Designing a minibinder against acyl carrier protein

The target is acyl carrier protein from Desulfovibrionaceae.

Target sequence: MNHSDIEKTVNAALSEEFELDPESLTPSARIREDLGLDSLDIVDMVIVLEKAFGCKLHNKESLAKIRTVGDIHAFIAALRDQGALGESG

Starting binder sequence: SKAAREKRKKKFKKAMNALMGEIEKLLPILKKKGDTKNAAQLQALYDKGSYLVNNDSEIDAMSNADQEDFVEVTLMKVLAVLAFLASQ

The predicted pose of the binder on its target:
Amino acid sequence: MNHSDIEKTVNAALSEEFELDPESLTPSARIREDLGLDSLDIVDMVIVLEKAFGCKLHNKESLAKIRTVGDIHAFIAALRDQGALGESG
Amino acid sequence: SKAAREKRKKKFKKAMNALMGEIEKLLPILKKKGDTKNAAQLQALYDKGSYLVNNDSEIDAMSNADQEDFVEVTLMKVLAVLAFLASQ
């Protein structure tokens, strides 16, 4: 699964789950300040992403540092590089 | 509005049920390893979460900030335990 596939999958999942405009999901978009997502939404986001990529909650230091959509892309890419994705192509 | 409160309550329950599902997986692992401190902490969060998701009036009595804080505390503890177990 290349980085472009990760971006597409993440952005589609976020757009669908949170009814976000796909154009707002730029790498610099801040999850809380720009997208208006709170801690309840962040838990839901993690669940949605786990299902999309077949991954588990771990690597907490990287997860705690997530601020932007680009940070989410990088987090998933790190899980891929660790062999932690269950349904990568 | 009433619709907005019900939507937020559904979101709270969804988040808490997911976190409780993770705790259910972690508790037997922690107990087998003899990590009684982490097991007790996760059990307490699980018990409170279970109480809340089964008692709508208690969720209704919480402010939005209190709901958010409890979800965040629970999430951070689950993630900390996962990271600890991964480091073993």
């Amino acid at each position: 699964m290349n980085h472009s596939d990760i971006e597409k999958t993440v952005n589609a999942a976020l757009s669908e789950e949170f009814e976000l405009d796909p154009e707002s999901l730029t790498p610099s978009a801040r999850i809380r300040e720009d997208l208006g997502l709170d801690s309840l939404d962040i838990v839901d986001m993690v669940i949605v992403l786990e299902k999309a990529f077949g991954c588990k909650l771990h690597n907490k230091e990287s997860l705690a540092k997530i601020r932007t959509v680009g940070d989410i892309h990088a987090f998933i890419a790190a899980l891929r590089d660790q062999g932690a994705l269950g349904e990568s192509g | 509005s009433k619709a907005a409160r019900e939507k937020r309550k559904k979101k709270f329950k969804k988040a808490m049920n997911a976190l409780m599902g993770e705790i259910e997986k972690l508790l037997p692992i922690l107990k087998k390893k003899g990590d009684t401190k982490n097991a007790a902490q996760l059990q307490a969060l699980y018990d409170k979460g279970s109480y809340l998701v089964n008692n709508d009036s208690e969720i209704d009595a919480m402010s939005n900030a209190d709901q958010e804080d409890f979800v965040e505390v629970t999430l951070m503890k689950v993630l900390a335990v996962l990271a600890f177990l991964a480091s073993q």

Every structure and binding outcome here is a prediction drawn from a modeled interface, not a measurement.

How does the replacement L79D compare with the starting binder, the initial template? It probably matches it, so the template stays. In binder helix 4, Leu79 rests against target Leu57 and Leu63, whereas Asp79 meets target His58 and lies near the like-charged Glu50. The exchange looks unfavorable, and the contacts do not explain why it is tolerated.

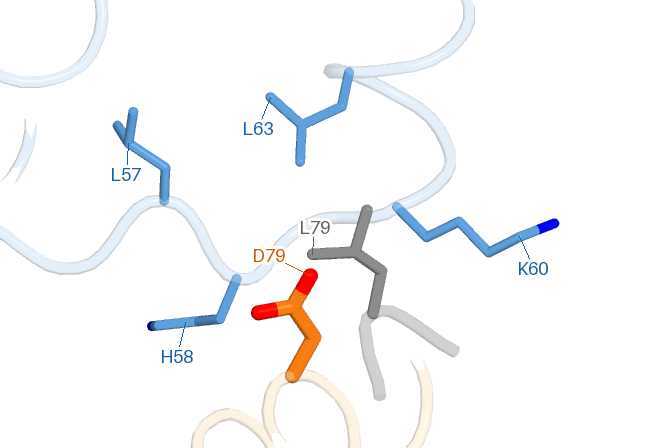
L79D, with the old side chain in gray, the new one in orange, and target Leu57, His58, Lys60 and Leu63 in blue. The close-ups each come from a single predicted structure, whose polar contacts are dashed; the text counts only contacts that most of the models share.

Is the Q67I variant at least as good as the template? Yes, it is predicted to match it, and is not adopted. In helix 4, Gln67 only grazes target Leu40, while isoleucine settles against it. Binder Glu72 gains a salt bridge to target Lys60, but binder Phe12 and Glu68 ease off Leu40, so gains and losses may cancel.

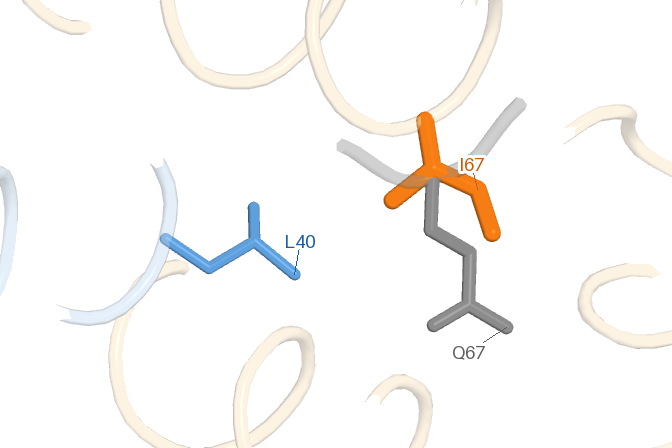
Q67I beside target Leu40.

How is binding affected by A18Y? Very positively, by prediction, and this variant becomes the template. In binder helix 1, Ala18 reaches only target Ile47. Tyr18 spreads across target Val43, Val46, Ile47 and Glu50 and hydrogen-bonds to Glu50, while binder Glu22 no longer sits near that like charge. The ring probably covers a hydrophobic patch that alanine leaves open, with the hydroxyl suiting its polar edge.

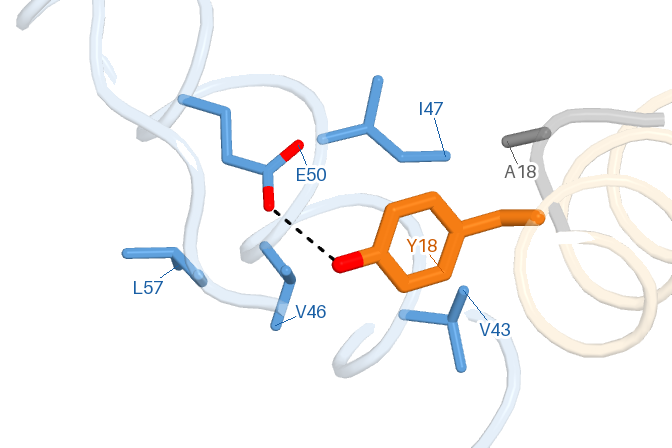
A18Y with target Val43, Val46, Ile47, Glu50 and Leu57.

True or false: relative to the template, Y18Q would favor binding? False; it is predicted to disfavor binding strongly, so Tyr18 stays. Gln18 keeps only target Ile47 and loses the hydrogen bond, and binder Glu22 again lies near target Glu50. A flexible polar side chain apparently cannot stand in for the broad aromatic surface.

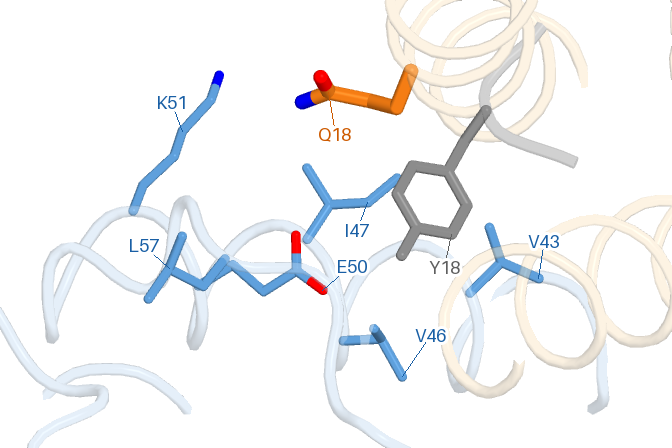
Y18Q with target Val43, Val46, Ile47 and Glu50.

Does V71L weaken or strengthen binding? It greatly weakens modeled binding and is dropped. Val71, in helix 4, touches target Ser39 and Leu40, but leucine retains only Leu40, and binder Leu82 loses target His58. Both side chains are hydrophobic, so shape is the likely issue: the longer leucine may change how the helix sits.

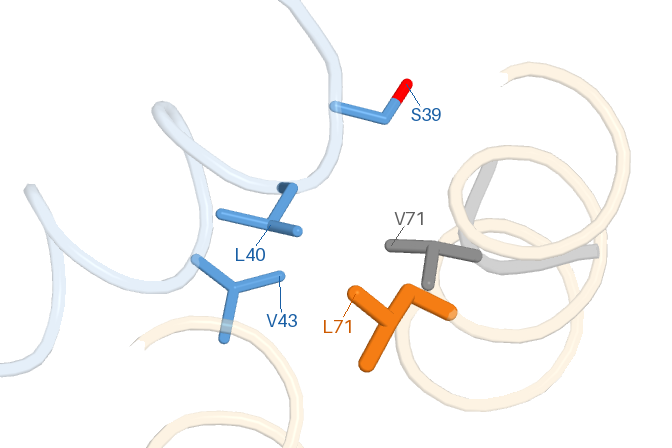
V71L with target Ser39, Leu40 and Val43.

Would K14L with A15I tighten or loosen the grip on the target? The pair is expected to loosen it sharply, and neither is kept. In helix 1, Lys14 forms a salt bridge with target Asp44 and leans on Ile47, while Leu14 finds no lasting partner. Ile15 extends alanine's contact with target Val43 to Leu40, Asp44 and Ile47, yet binder Tyr18 loses much of its packing. The missing charge, crowding of the tyrosine, or both could be responsible.

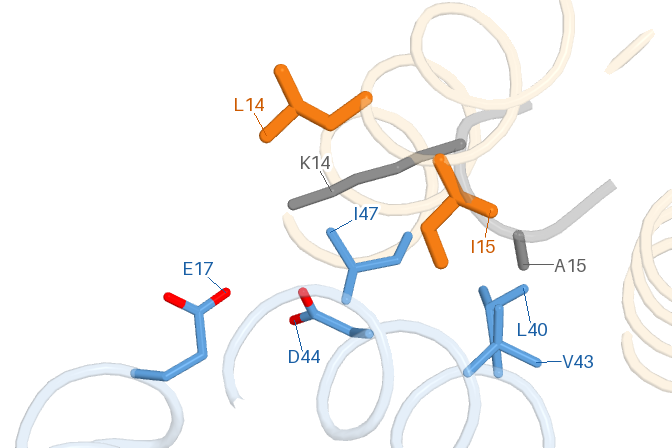
K14L and A15I with target Glu17, Leu40, Val43, Asp44 and Ile47.

How does L19I compare with the template? It probably underperforms, so Leu19 remains. This helix 1 leucine lies against target Val43, whereas isoleucine makes no stable contact, and binder Val71 loses target Ser39. Branching closer to the backbone may leave the side chain unable to reach the hydrophobic patch.

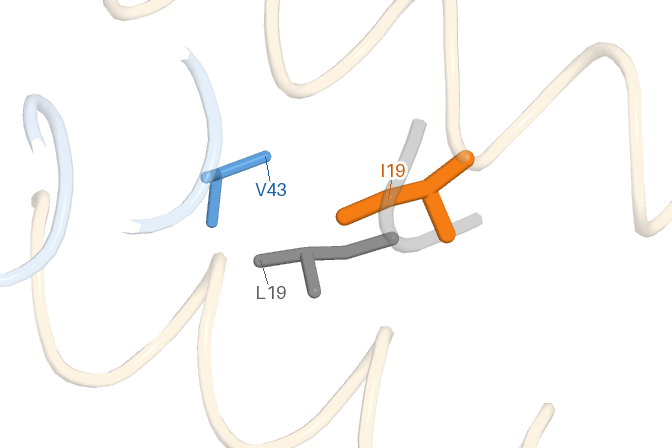
L19I beside target Val43.

Does the A15W variant clear the bar set by the template? No, it is predicted to fall far short and is discarded. Ala15 sits against target Val43, but with tryptophan the complex has no reliably modeled arrangement, so new contacts cannot be assigned. The large ring is plausibly too bulky for this close approach.

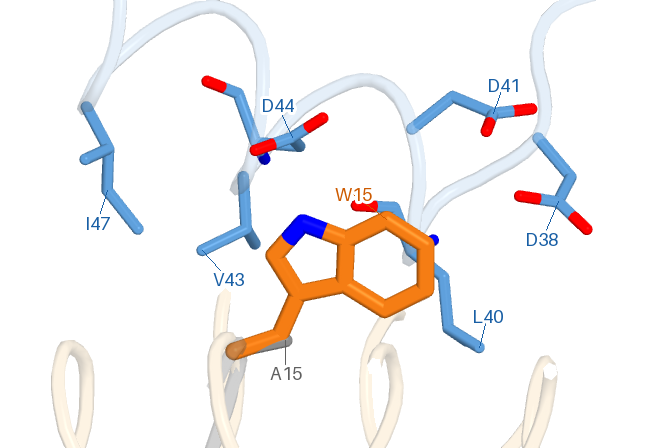
A15W laid onto the earlier design's pose, with target Asp38, Leu40, Asp41, Val43, Asp44 and Ile47.

How is binding affected by K14I with L82K? Negatively, in the prediction, and the template is unchanged. Ile14 gives up the salt bridge to target Asp44 and only brushes Ile47, and binder Tyr18 loses target Val46. In helix 4, Lys82 keeps leucine's contact with target His58 and adds a hydrogen bond. Removing Lys14 again accompanies a decline, which suggests its charge matters, although neither step isolates it.

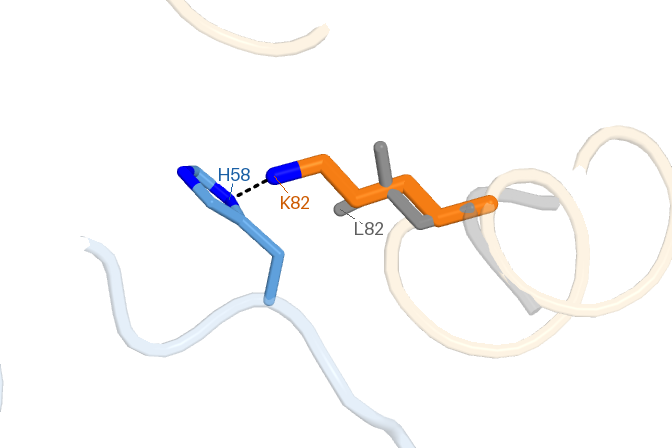
L82K beside target His58, with the old binder laid onto the new pose.

True or false: F12V would favor binding? False; it is expected to disfavor it, and Phe12 stays. In helix 1, phenylalanine only skims target Leu40, and valine actually makes fuller contact. Farther away, binder Leu82 shifts from target His58 to Lys60. The local contacts do not explain the decline, though the ring may help support the binder's own fold.

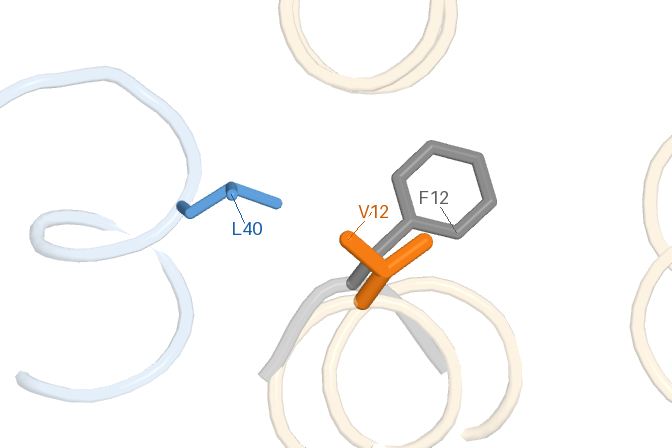
F12V beside target Leu40.

Does E72Q weaken or strengthen binding? Neither; predicted binding is steady, and the template stands. Glu72, in helix 4, makes a salt bridge to target Arg32 and a hydrogen bond to Ser39. Glutamine hydrogen-bonds to both, suggesting that a neutral polar group is enough here.

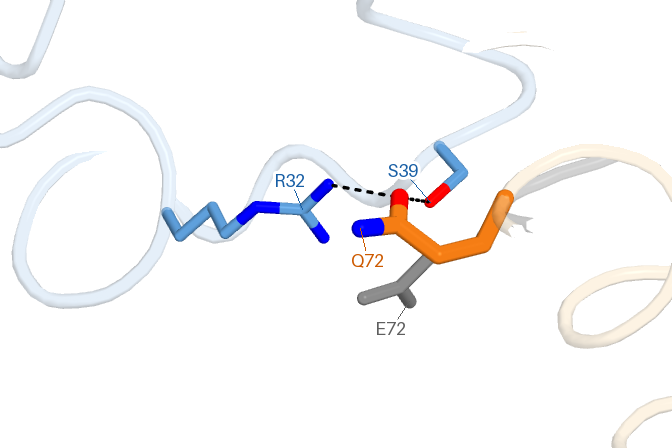
E72Q with target Arg32 and Ser39.

Would K48E tighten or loosen the grip? Neither, according to the model, so it is not carried forward. Position 48 lies in binder helix 2, where neither side chain has a persistent contact with the target, which probably explains why reversing the charge matters little. Binder Glu68 loses its hydrogen bond to the backbone of target Ser39, so that bond appears dispensable.

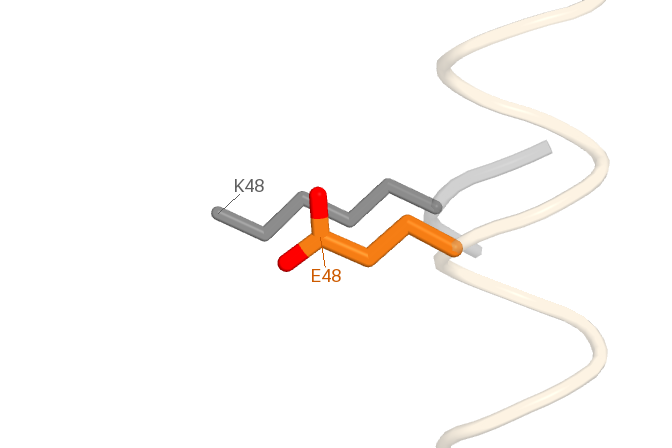
K48E, with no target residue close enough to be drawn.

How does E72M with A86T compare with the template? It probably underperforms and is set aside. Met72 loses the polar links to target Arg32 and Ser39, scarcely reaching the latter. Farther along helix 4, Thr86 gives up alanine's faint touch on target Glu61. Binder Tyr18 and Val71 also lose target Val43 and Ser39, respectively. Since glutamine is tolerated at position 72, lost polarity is a plausible cause, but A86T may contribute.

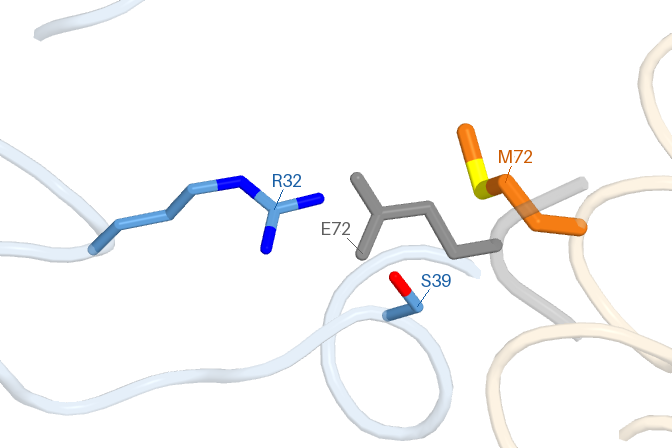
E72M with target Arg32 and Ser39.

Is the L82Y variant at least as good as the template? Yes, it is predicted to surpass it and becomes the new template. Leu82 contacts target His58, while Tyr82 lies against target Lys60 and Glu61. A broad ring with a polar tip may suit this charged edge of the site better than leucine does.

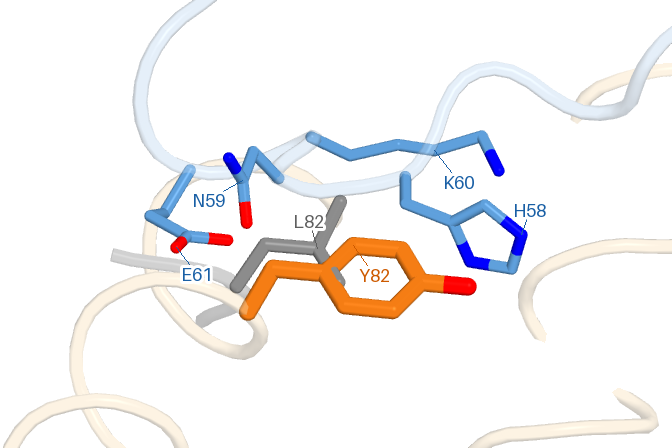
L82Y with target His58, Asn59, Lys60 and Glu61.

How is binding affected by L19R? Very negatively, as computed, so leucine is retained. Leu19 touches target Val43, and the arginine variant yields no trustworthy placement from which to read contacts. A long, charged side chain is probably a poor match for this hydrophobic surface.

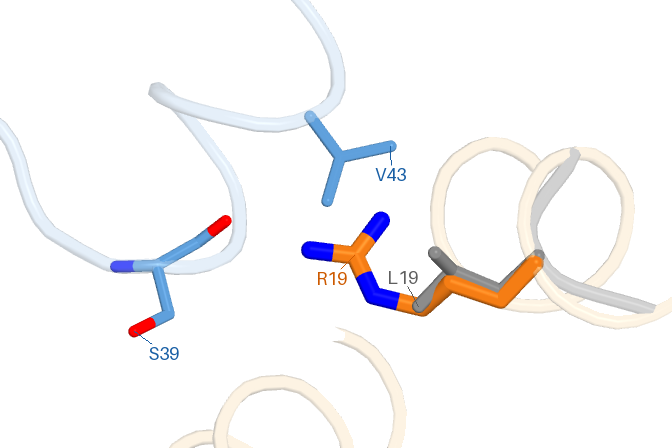
L19R laid onto the earlier design's pose, with target Ser39 and Val43.

True or false: A15V with E68A would favor binding? True, by prediction, and both enter the template. Val15 keeps target Val43 and adds Leu40 and Asp44. In helix 4, Ala68 sacrifices a salt bridge to target Arg32 and contact with Leu40, but still touches Asp38 without bringing a like charge to it. Binder Lys7 and Lys11 gain salt bridges to target Glu19 and Asp44, respectively. Fuller packing and reduced repulsion may both help, but this step cannot separate them.

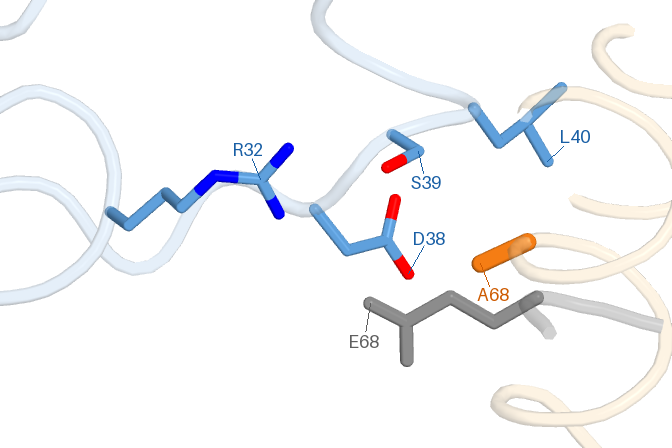
E68A with target Arg32, Asp38, Ser39 and Leu40.

Does L75F weaken or strengthen binding? It strengthens modeled binding and joins the template. Leu75, in helix 4, reaches target Val43, and phenylalanine holds that contact while extending to Val46. The larger ring probably covers more of the hydrophobic patch, including a spot that binder Tyr18 leaves in the preceding step.

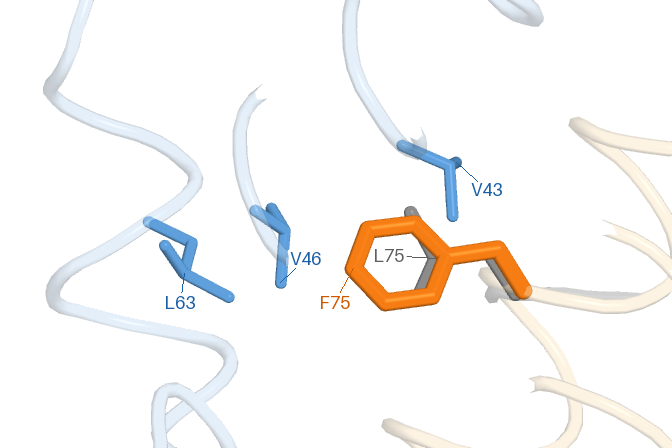
L75F with target Val43, Val46 and Leu63.

Would F12W with F75L tighten or loosen the grip? The pair is expected to loosen it and is not kept. Trp12 contacts target Leu40 just as Phe12 now does, while Leu75 gives up target Val46. Binder Val15 gains target Ile47, but binder Lys14, Tyr18 and Ala68 all lose some packing. Undoing L75F, which helps on its own, probably accounts for part of the decline; the effect of Trp12 is unresolved.

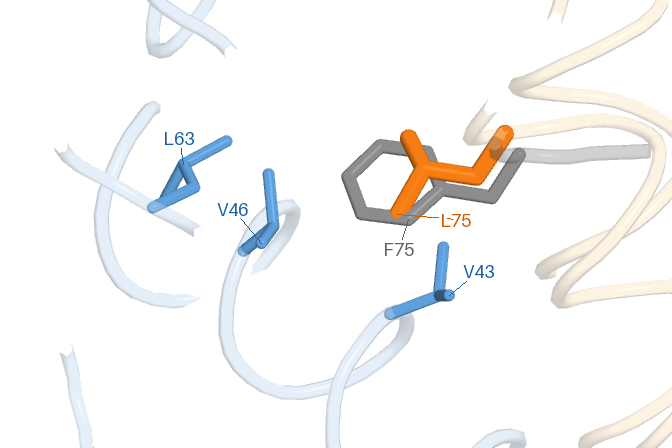
F75L with target Val43, Val46 and Leu63.

The best design overall carries A15V, A18Y, E68A, L75F and L82Y. It is predicted to bind far better than the starting binder, and its interface is modeled with confidence.

Final binder sequence: SKAAREKRKKKFKKVMNYLMGEIEKLLPILKKKGDTKNAAQLQALYDKGSYLVNNDSEIDAMSNADQADFVEVTFMKVLAVYAFLASQ

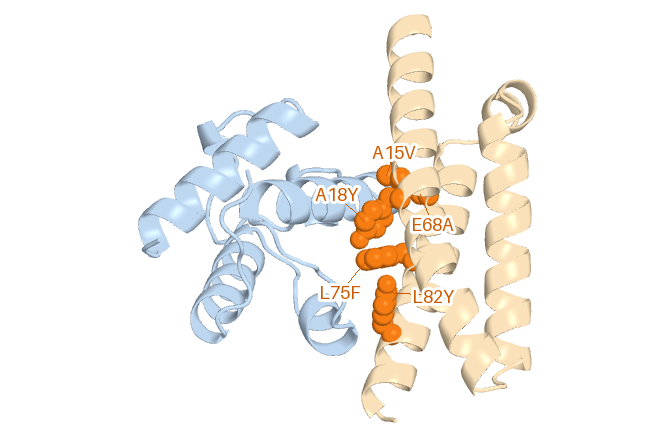
The whole final complex, with the target in pale blue, the binder in pale orange, and side chains that differ from the start as orange spheres.

The predictions favor a binder whose helices 1 and 4 cover the hydrophobic strip of target Leu40, Val43, Val46 and Ile47. Aromatic side chains help where there is room. Binder Tyr18 gives the largest gain, spanning the strip and hydrogen-bonding to target Glu50, and binder Phe75 extends the cover to target Val46. Binder Tyr82 suits the polar rim, where it contacts target His58 in the final model. Elsewhere on the binder, shape seems to matter more than bulk: the predictions favor Phe12, Leu19, a compact Val71, and a small residue at 15, with valine gaining when paired with Ala68.

Around the strip, they favor complementing the target's acidic residues. Binder Lys7 pairs with target Glu19, binder Arg8 with target Asp38, binder Lys11 with target Asp41, and binder Lys14 with target Glu17 and Asp44. The preferred design also has a small neutral residue at 68 and a polar one at 72, near target Ser39. The predictions argue against tryptophan at binder position 15, glutamine at 18, arginine or isoleucine at 19, leucine at 71 and valine at 12. Hydrophobic replacements for binder Lys14 or Glu72 also look best avoided, though that evidence comes only from paired changes.